Side-chain changes in a nanobody designed against a glutaredoxin family protein

A binder to this site on a glutaredoxin family protein faced a mixed chemical surface: a helix and a neighboring strand on which nonpolar and charged side chains lay close together. Covering such a surface sheds water from both kinds of group, which generally helps the former but costs the latter unless they find new partners. All structures were computed, as was every verdict on whether a change helped, harmed or left binding alone; nothing was measured.

Target sequence: MVNAMASLTLYGRAWCHLCDDMRTALAPLLAEYGAQLEVIDIDADPSLEARYNDWVPVLVHEGVELCHYHLDEARVRAALAGHHATPPR

Starting nanobody (VHH) sequence: QVQLQESGGGTVQPGGSLKLSCSAAPETFRRIPVMGWFRQAPGQEREFVAGIVISTGGTYYADSVKGRFTISRDNAMNAVYLQMNSVKAEDTAVYYCAALVPELRGGRLLFIMYWGQGTQVTVSS

This is the structural model for those sequences.
């Protein structure tokens, strides 16, 4: 994977309507900025569950939370604005 | 491994029209939440042109092409199209189809952009 692309992390869990909603709303923004997303199931790691259980979905960029529960489009756009779409080739 | 097949590039006069196509295998297309086009002129960074949400048909555009270009989908043909109208010299570029694709890698779910090979569009008198 090419490190020049912006990357976001979504902490969520299975059977989570808010998590599904956030992923759906995020997809067009990812495409527009050429960014990628990693989705992490917090129930697979006890330390993540302890940290995020009451907050999922939590969207993070470079260790900093952008939003939780619902997508904050303005904050996502601001975080991605410093990146350009560079294909991995 | 995702393969995107682009077509439709060529030479067109200013003010003219051109339609680009991008398709994927049916099993791949069904997994894609968003597709779109980027373009790259010589010496420039690749820039976003247009995108479409495959499930809903919702579209969005870069400001430079609004009102002139239309992105659309044909889910039966596993394809998206870019209709380029009222083209200008500054539209000259290699146009790349792009798709955001979910993948499982080592138990992790990633959404990764895949790119086509590119198709040249040249606007000249």
């Amino acid at each position: 994977m090419v490190n020049a692309m912006a990357s976001l992390t979504l902490y969520g869990r299975a059977w989570c309507h808010l998590c599904d909603d956030m992923r759906t709303a995020l997809a067009p923004l990812l495409a527009e900025y050429g960014a990628q997303l990693e989705v992490i199931d917090i129930d697979a790691d006890p330390s993540l569950e302890a940290r995020y259980n009451d907050w999922v979905p939590v969207l993070v960029h470079e260790g900093v939370e952008l939003c939780h529960y619902h997508l904050d489009e303005a904050r996502v756009r601001a975080a991605l604005a410093g990146h350009h779409a560079t294909p991995p080739r | 491994q995702v393969q995107l097949q682009e077509s439709g590039g060529g030479t067109v006069q200013p003010g003219g029209s051109l339609k680009l196509s991008c398709s994927a295998a049916p099993e791949t297309f069904r997994r894609i939440p968003v597709m779109g086009w980027f373009r790259q002129a010589p010496g420039q960074e690749r820039e976003f042109v247009a995108g479409i949400v495959i499930s809903t048909g919702g579209t969005y555009y870069a400001d430079s092409v609004k009102g002139r270009f239309t992105i659309s989908r044909d889910n039966a043909m596993n394809a998206v199209y870019l209709q380029m109208n009222s083209v200008k010299a500054e539209d000259t570029a290699v146009y790349y189809c792009a798709a955001l694709v979910p993948e499982l890698r080592g138990g992790r779910l990633l959404f990764i952009m895949y790119w086509g090979q590119g198709t040249q569009v040249t606007v000249s008198s």

Residues were numbered sequentially along each chain, without an antibody numbering scheme, and all changes were in the binder. In the starting model, binder CDR3 residues L109 and F111 formed backbone hydrogen bonds with target strand residues V39 and L37, and binder R108 formed a salt bridge with target E38. Binder V34, F48, Y60, L100 and M113 covered the target helix, while other framework residues met the target's C-terminal loop. Each trial was made from and compared with the best design so far, the current lead, which at first was the starting design.

In trial 1, G58S ranked worse and was dropped. Neither glycine nor serine at this CDR2 position kept a lasting contact with the target, so the contacts did not explain the result.

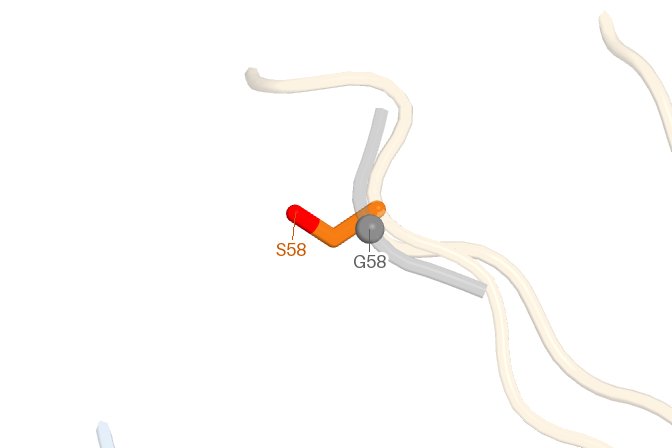
G58S is shown with the old side chain gray and the new one orange; target residues, blue in the close-ups, are too distant to appear here. These views use one predicted model apiece and draw its polar contacts as dashes; the text follows the consensus of the predictions, so the two can differ.

Trial 2, S55D/F111E, was far less likely to bind, by the model. S55 in CDR2 had no stable target partner, whereas F111 lay against target R23, L37 and V39. The variant could not be placed reliably on the target. Exchanging an aromatic ring for a carboxylate may have cost nonpolar packing in this background, but the two changes were not separated.

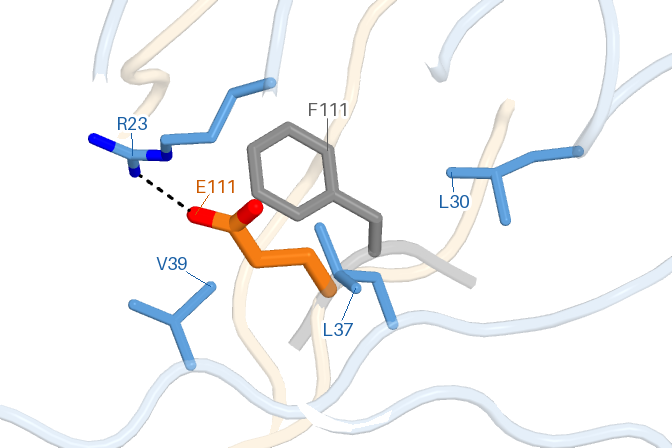
F111E is shown with target R23, L30, L37 and V39.

With L100Y in trial 3, predicted affinity decreased sharply. The CDR3 leucine had rested on A27 and L30 of the target helix, and the tyrosine variant had no well-defined binding mode. A larger, rigid ring with a polar tip probably fitted this aliphatic patch poorly.

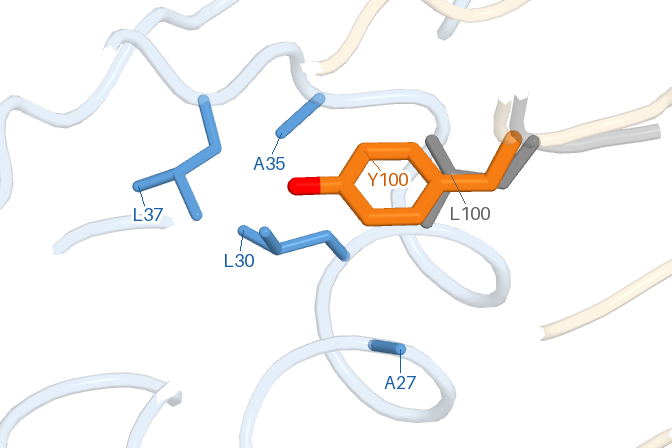
L100Y is shown with target A27, L30, A35 and L37.

Trial 4 introduced R105S/L110F and gave a poorer predicted binder. Of these CDR3 residues, R105 had made no persistent contact and L110 had leaned on target E38. The variant's position on the target was uncertain, leaving it unclear whether the lost positive charge or the added aromatic bulk mattered more.

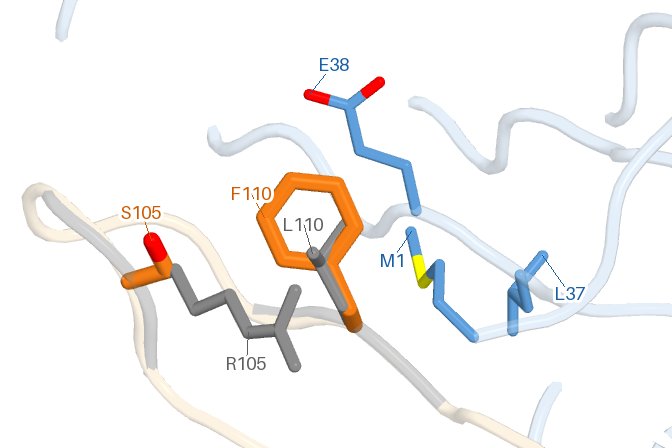
L110F and R105S are shown with target M1, L37 and E38.

In trial 5, I112L ranked far better and became the current lead. Isoleucine at this CDR3 position had not engaged the target consistently, but leucine packed against Q36 on the target strand. The two are isomers, so shape was the likely cause: moving the branch one carbon away from the backbone may have let the side chain settle against the glutamine.

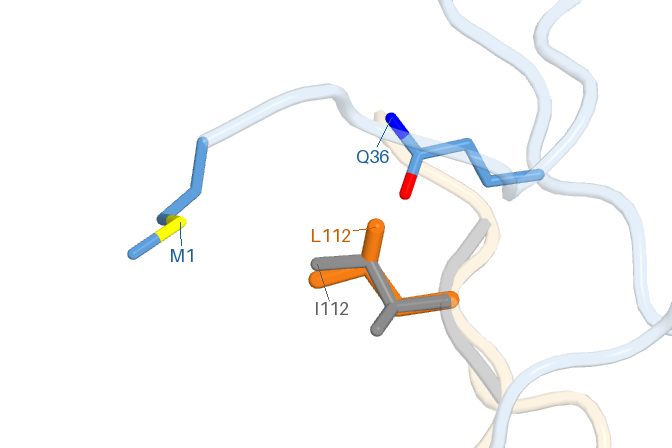
I112L is shown with target M1 and Q36.

Trial 6, L110R/F111E, was computed to be strongly unfavorable. It put charges at two nonpolar positions that had covered target E38 and the target patch of R23, L37 and V39, and no dependable complex emerged. Although arginine could in principle complement target E38, and glutamate target R23, matching charges was evidently insufficient in this background.

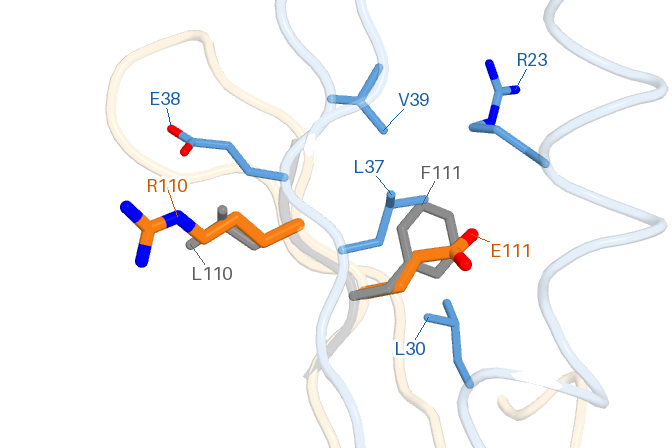
F111E and L110R are shown with target R23, L30, L37, E38 and V39.

L109W/L110M/F111V, in trial 7, made a much poorer predicted binder. These consecutive CDR3 residues had run along target L37 to V39, held by backbone hydrogen bonds at either end. The model found no clear placement for the variant. A bulky tryptophan and a short valine may have upset the fit along the strand, although no single change could be blamed.

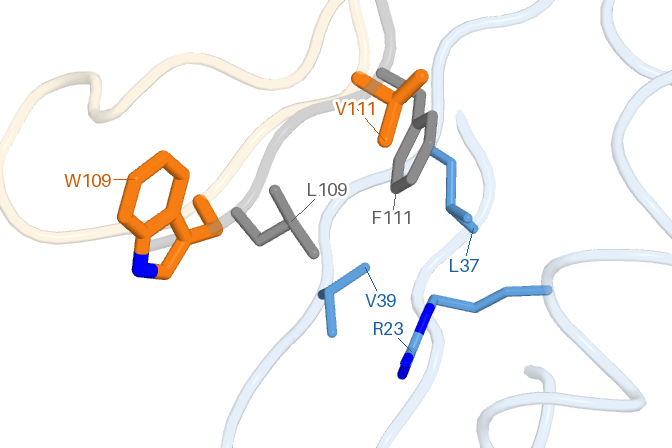
F111V and L109W are shown with target R23, L37 and V39.

In trial 8, Y60L/L110P/L112I ranked far worse. Y60 in CDR2 had lain against target P28 and hydrogen-bonded to its backbone, a bond that a leucine side chain cannot make. Proline would constrain the binder backbone beside target E38, and L112I undid the change that had gained contact with target Q36. Any of these could have contributed, and the bound arrangement was unresolved.

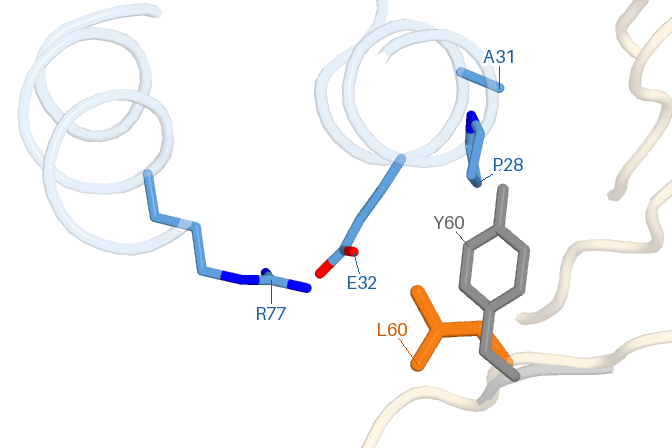
Y60L is overlaid on the current lead's pose, with target P28, A31, E32 and R77.

With P33L/L110R/F111E in trial 9, predicted affinity increased, and all three changes entered the current lead. Binder E111 formed a salt bridge with target R23 and kept the backbone hydrogen bond and packing with target L37, while giving up target V39. Binder R110 lay against target E38 as leucine had, without a salt bridge. In CDR1, P33 had touched target A27, whereas L33 had no regular partner.

This variant differed from that of trial 6 only by P33L, so that change made the charged pair acceptable to the model. The contacts did not show how. Removing the proline may have relaxed CDR1 and allowed the neighboring CDR3 to seat differently, but P33L was never tested without the pair.

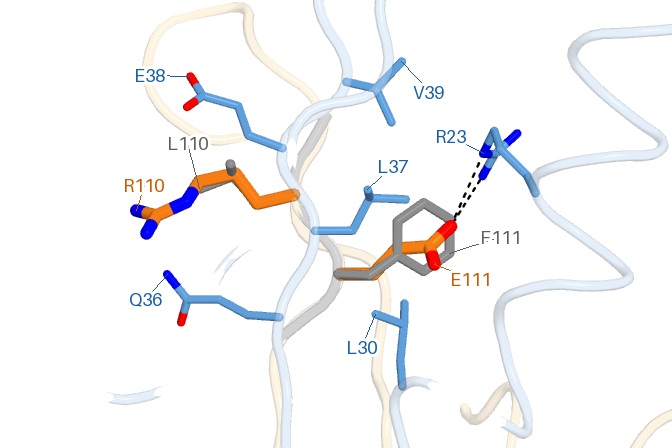
F111E and L110R are shown with target R23, L30 and Q36 to V39.

Trial 10, I32V/P102E, was computed to be favorable and was carried forward. In CDR3, P102 had lacked a stable contact, and E102 added another salt bridge to target R23, whose guanidinium group can engage more than one carboxylate. Position 32 in CDR1 made no lasting contact before or after, and packing between binder V53 and target P28 was lost. The new salt bridge was the likeliest source of the gain, though it was not isolated.

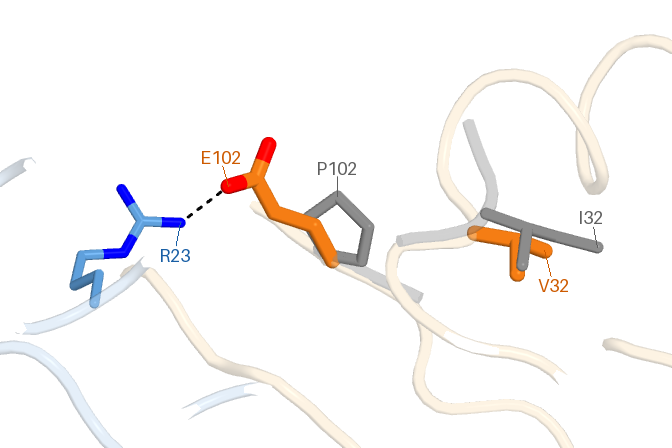
P102E and I32V are shown with target R23.

In trial 11, L109I/R110G/E111P was much less likely to bind, by the model. The original segment had paired with target L37 and V39 and covered target E38, and the variant yielded no trustworthy complex. Proline lacks both a backbone NH and a charge for target R23, while glycine offers no side chain for packing. Together the changes probably disrupted the strand pairing.

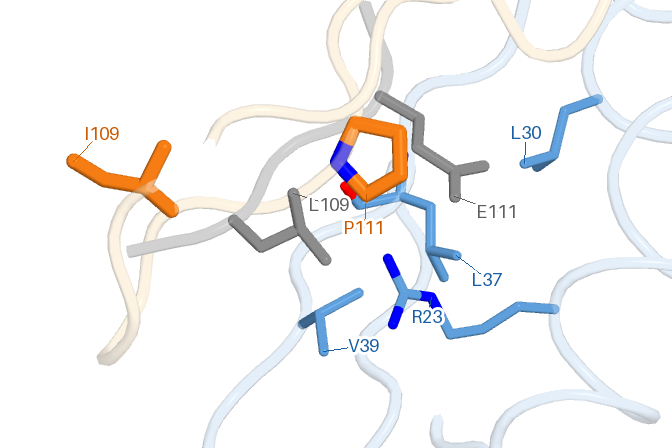
E111P and L109I are shown with target R23, L30, L37 and V39.

Y60D/L112R ranked worse in trial 12. Binder R112 retained packing with target Q36 and added a hydrogen bond to it and a salt bridge with target E38, while binder R46 gained contact with target A85. Binder D60, however, lost the tyrosine's interactions with target P28 and brought a negative charge near target E32. That loss and repulsion appeared to outweigh the added contacts.

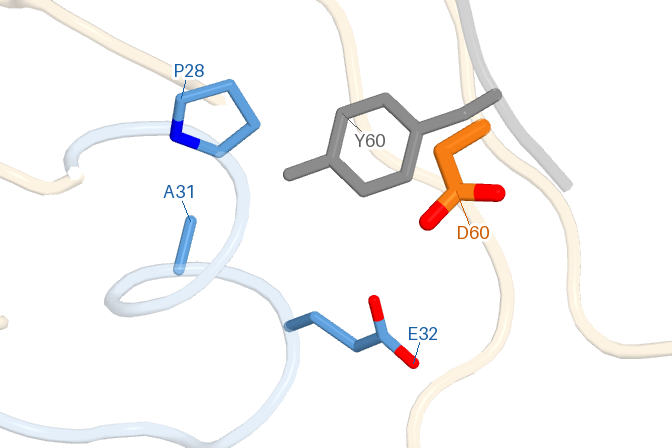
Y60D is shown with target P28, A31 and E32.

Trial 13 tested L100D, and predicted affinity decreased steeply. The variant had no settled position on the target. Aspartate in place of leucine would press a charge against target A27 and L30, whose side chains offer nothing to replace its water shell, and this plausibly accounted for the loss.

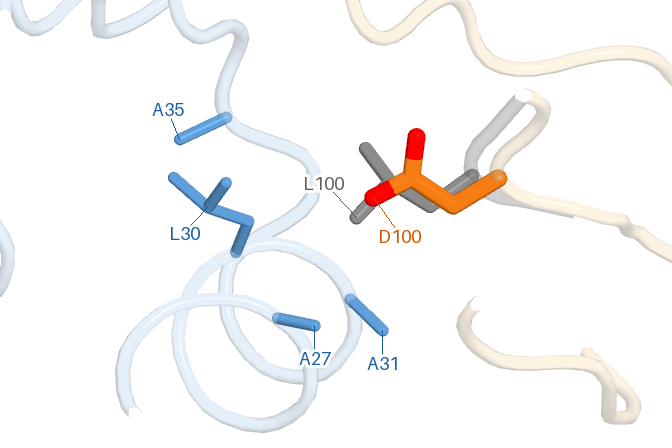
L100D is shown with target A27, L30, A31 and A35.

In trial 14, L100W was computed to be highly unfavorable, and the model again gave no reliable complex. Tryptophan is largely nonpolar, so hydrophobicity alone seemed insufficient for target A27 and L30. Taken with the tyrosine and aspartate results, this suggested a need for a side chain both nonpolar and modest in size.

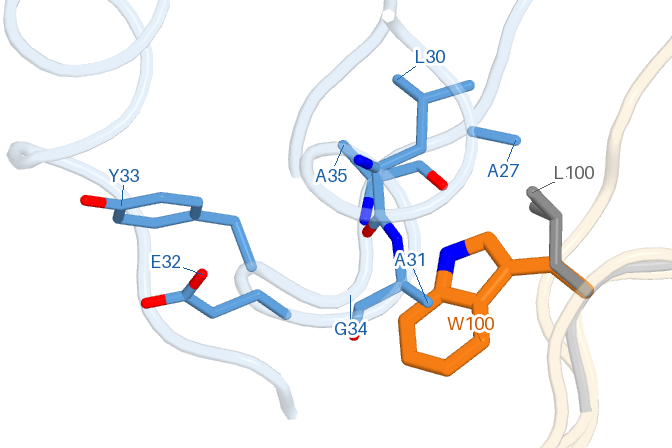
L100W is overlaid on the current lead's pose, with target A27 and L30 to A35.

Trial 15, R110D/Y114R, produced a far poorer predicted binder. Binder R110 had rested against target E38, while Y114 in CDR3 had no consistent contact. Aspartate beside that glutamate would be expected to repel it, although the variant could not be positioned with confidence and a contribution from Y114R remained possible.

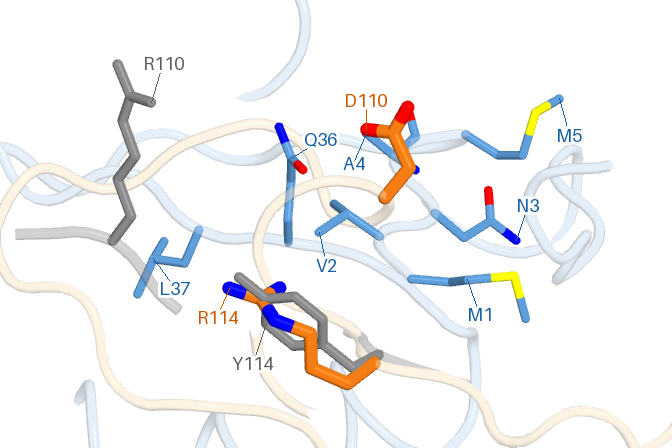
R110D and Y114R are overlaid on the current lead's pose, with target M1 to M5, Q36 and L37.

In trial 16, Y60V/R110D/L112Q ranked far worse. It removed the ring and hydroxyl that met target P28, placed an acid at the position facing target E38, and made the partner of target Q36 polar. Each was a plausible liability, but with no defined binding mode their effects could not be told apart.

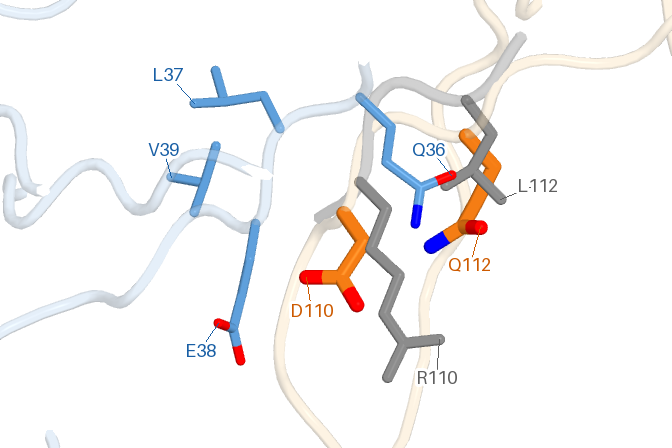
R110D and L112Q are shown with target Q36, L37, E38 and V39.

L100W/M113L, in trial 17, was far less likely to bind, by the model. M113 in CDR3 had covered target A31 and G34, next to the patch occupied by binder L100. No convincing complex was obtained. Because L100W alone had already been highly unfavorable, the trial showed only that M113L did not rescue it.

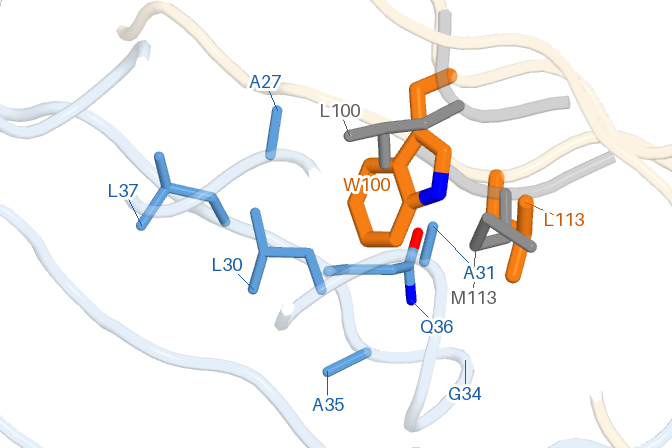
L100W and M113L are shown with target residues including A27, L30, A31 and G34.

With Y60W in trial 18, predicted affinity was essentially unchanged, and the current lead was kept. Tryptophan preserved packing against target P28 and lost the hydrogen bond to its backbone, but gained packing and a hydrogen bond with target E32. One aromatic hydrogen-bond donor apparently substituted for another in a roughly even exchange.

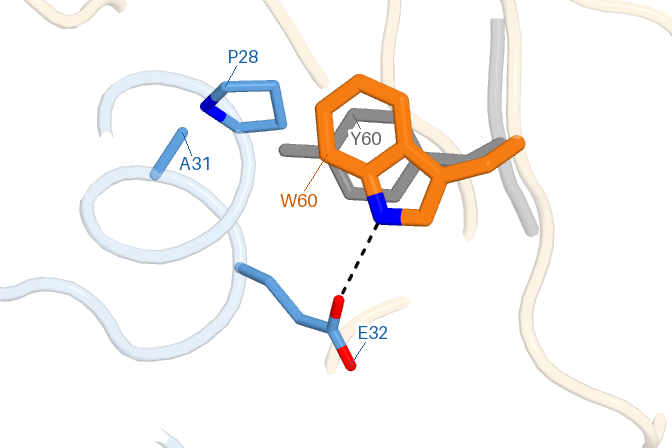
Y60W is shown with target P28, A31 and E32.

The best design overall was that of trial 10, carrying I32V/P33L/P102E/L110R/F111E/I112L. It ranked far better than the starting design, and its interface was predicted with confidence.

Final sequence: QVQLQESGGGTVQPGGSLKLSCSAAPETFRRVLVMGWFRQAPGQEREFVAGIVISTGGTYYADSVKGRFTISRDNAMNAVYLQMNSVKAEDTAVYYCAALVEELRGGRLRELMYWGQGTQVTVSS

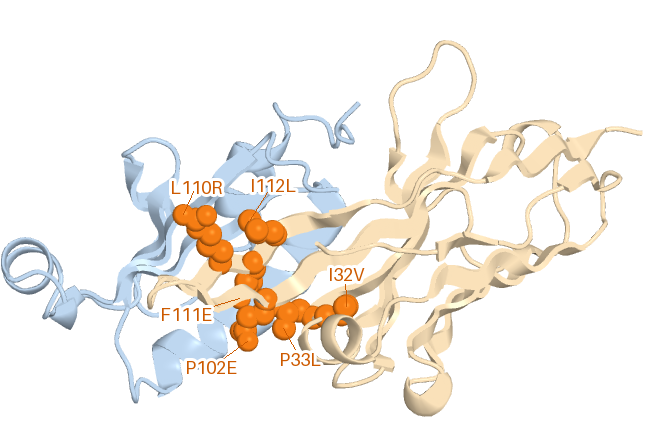
The whole final complex is shown with the target pale blue, the binder pale orange and the side chains that differ from the start as orange spheres.

Along the target strand, the predictions favored a CDR3 whose positions 109 and 111 paired through the backbone with target V39 and L37, with leucine at binder 112 against target Q36. They also favored complementary charges, with binder E102 and E111 around target R23 and binder R108 and R110 beside target E38. This preference depended on context, since the binder R110/E111 pair was favorable only when accompanied by P33L.

On the target helix, the predictions favored leucine at binder 100 over target A27 and L30, and an aromatic hydrogen-bond donor, tyrosine or tryptophan, at binder 60 over target P28. Binder V34 and M113 and framework residues F38, E45, R46, F48 and W115 completed the modelled interface, though none was varied alone. The predictions argued against large aromatic or acidic side chains at binder 100. With less certainty, because the changes came in groups, they also disfavored aspartate at binder 60 or 110, near the target glutamates, and proline or glycine within the segment that paired with the strand.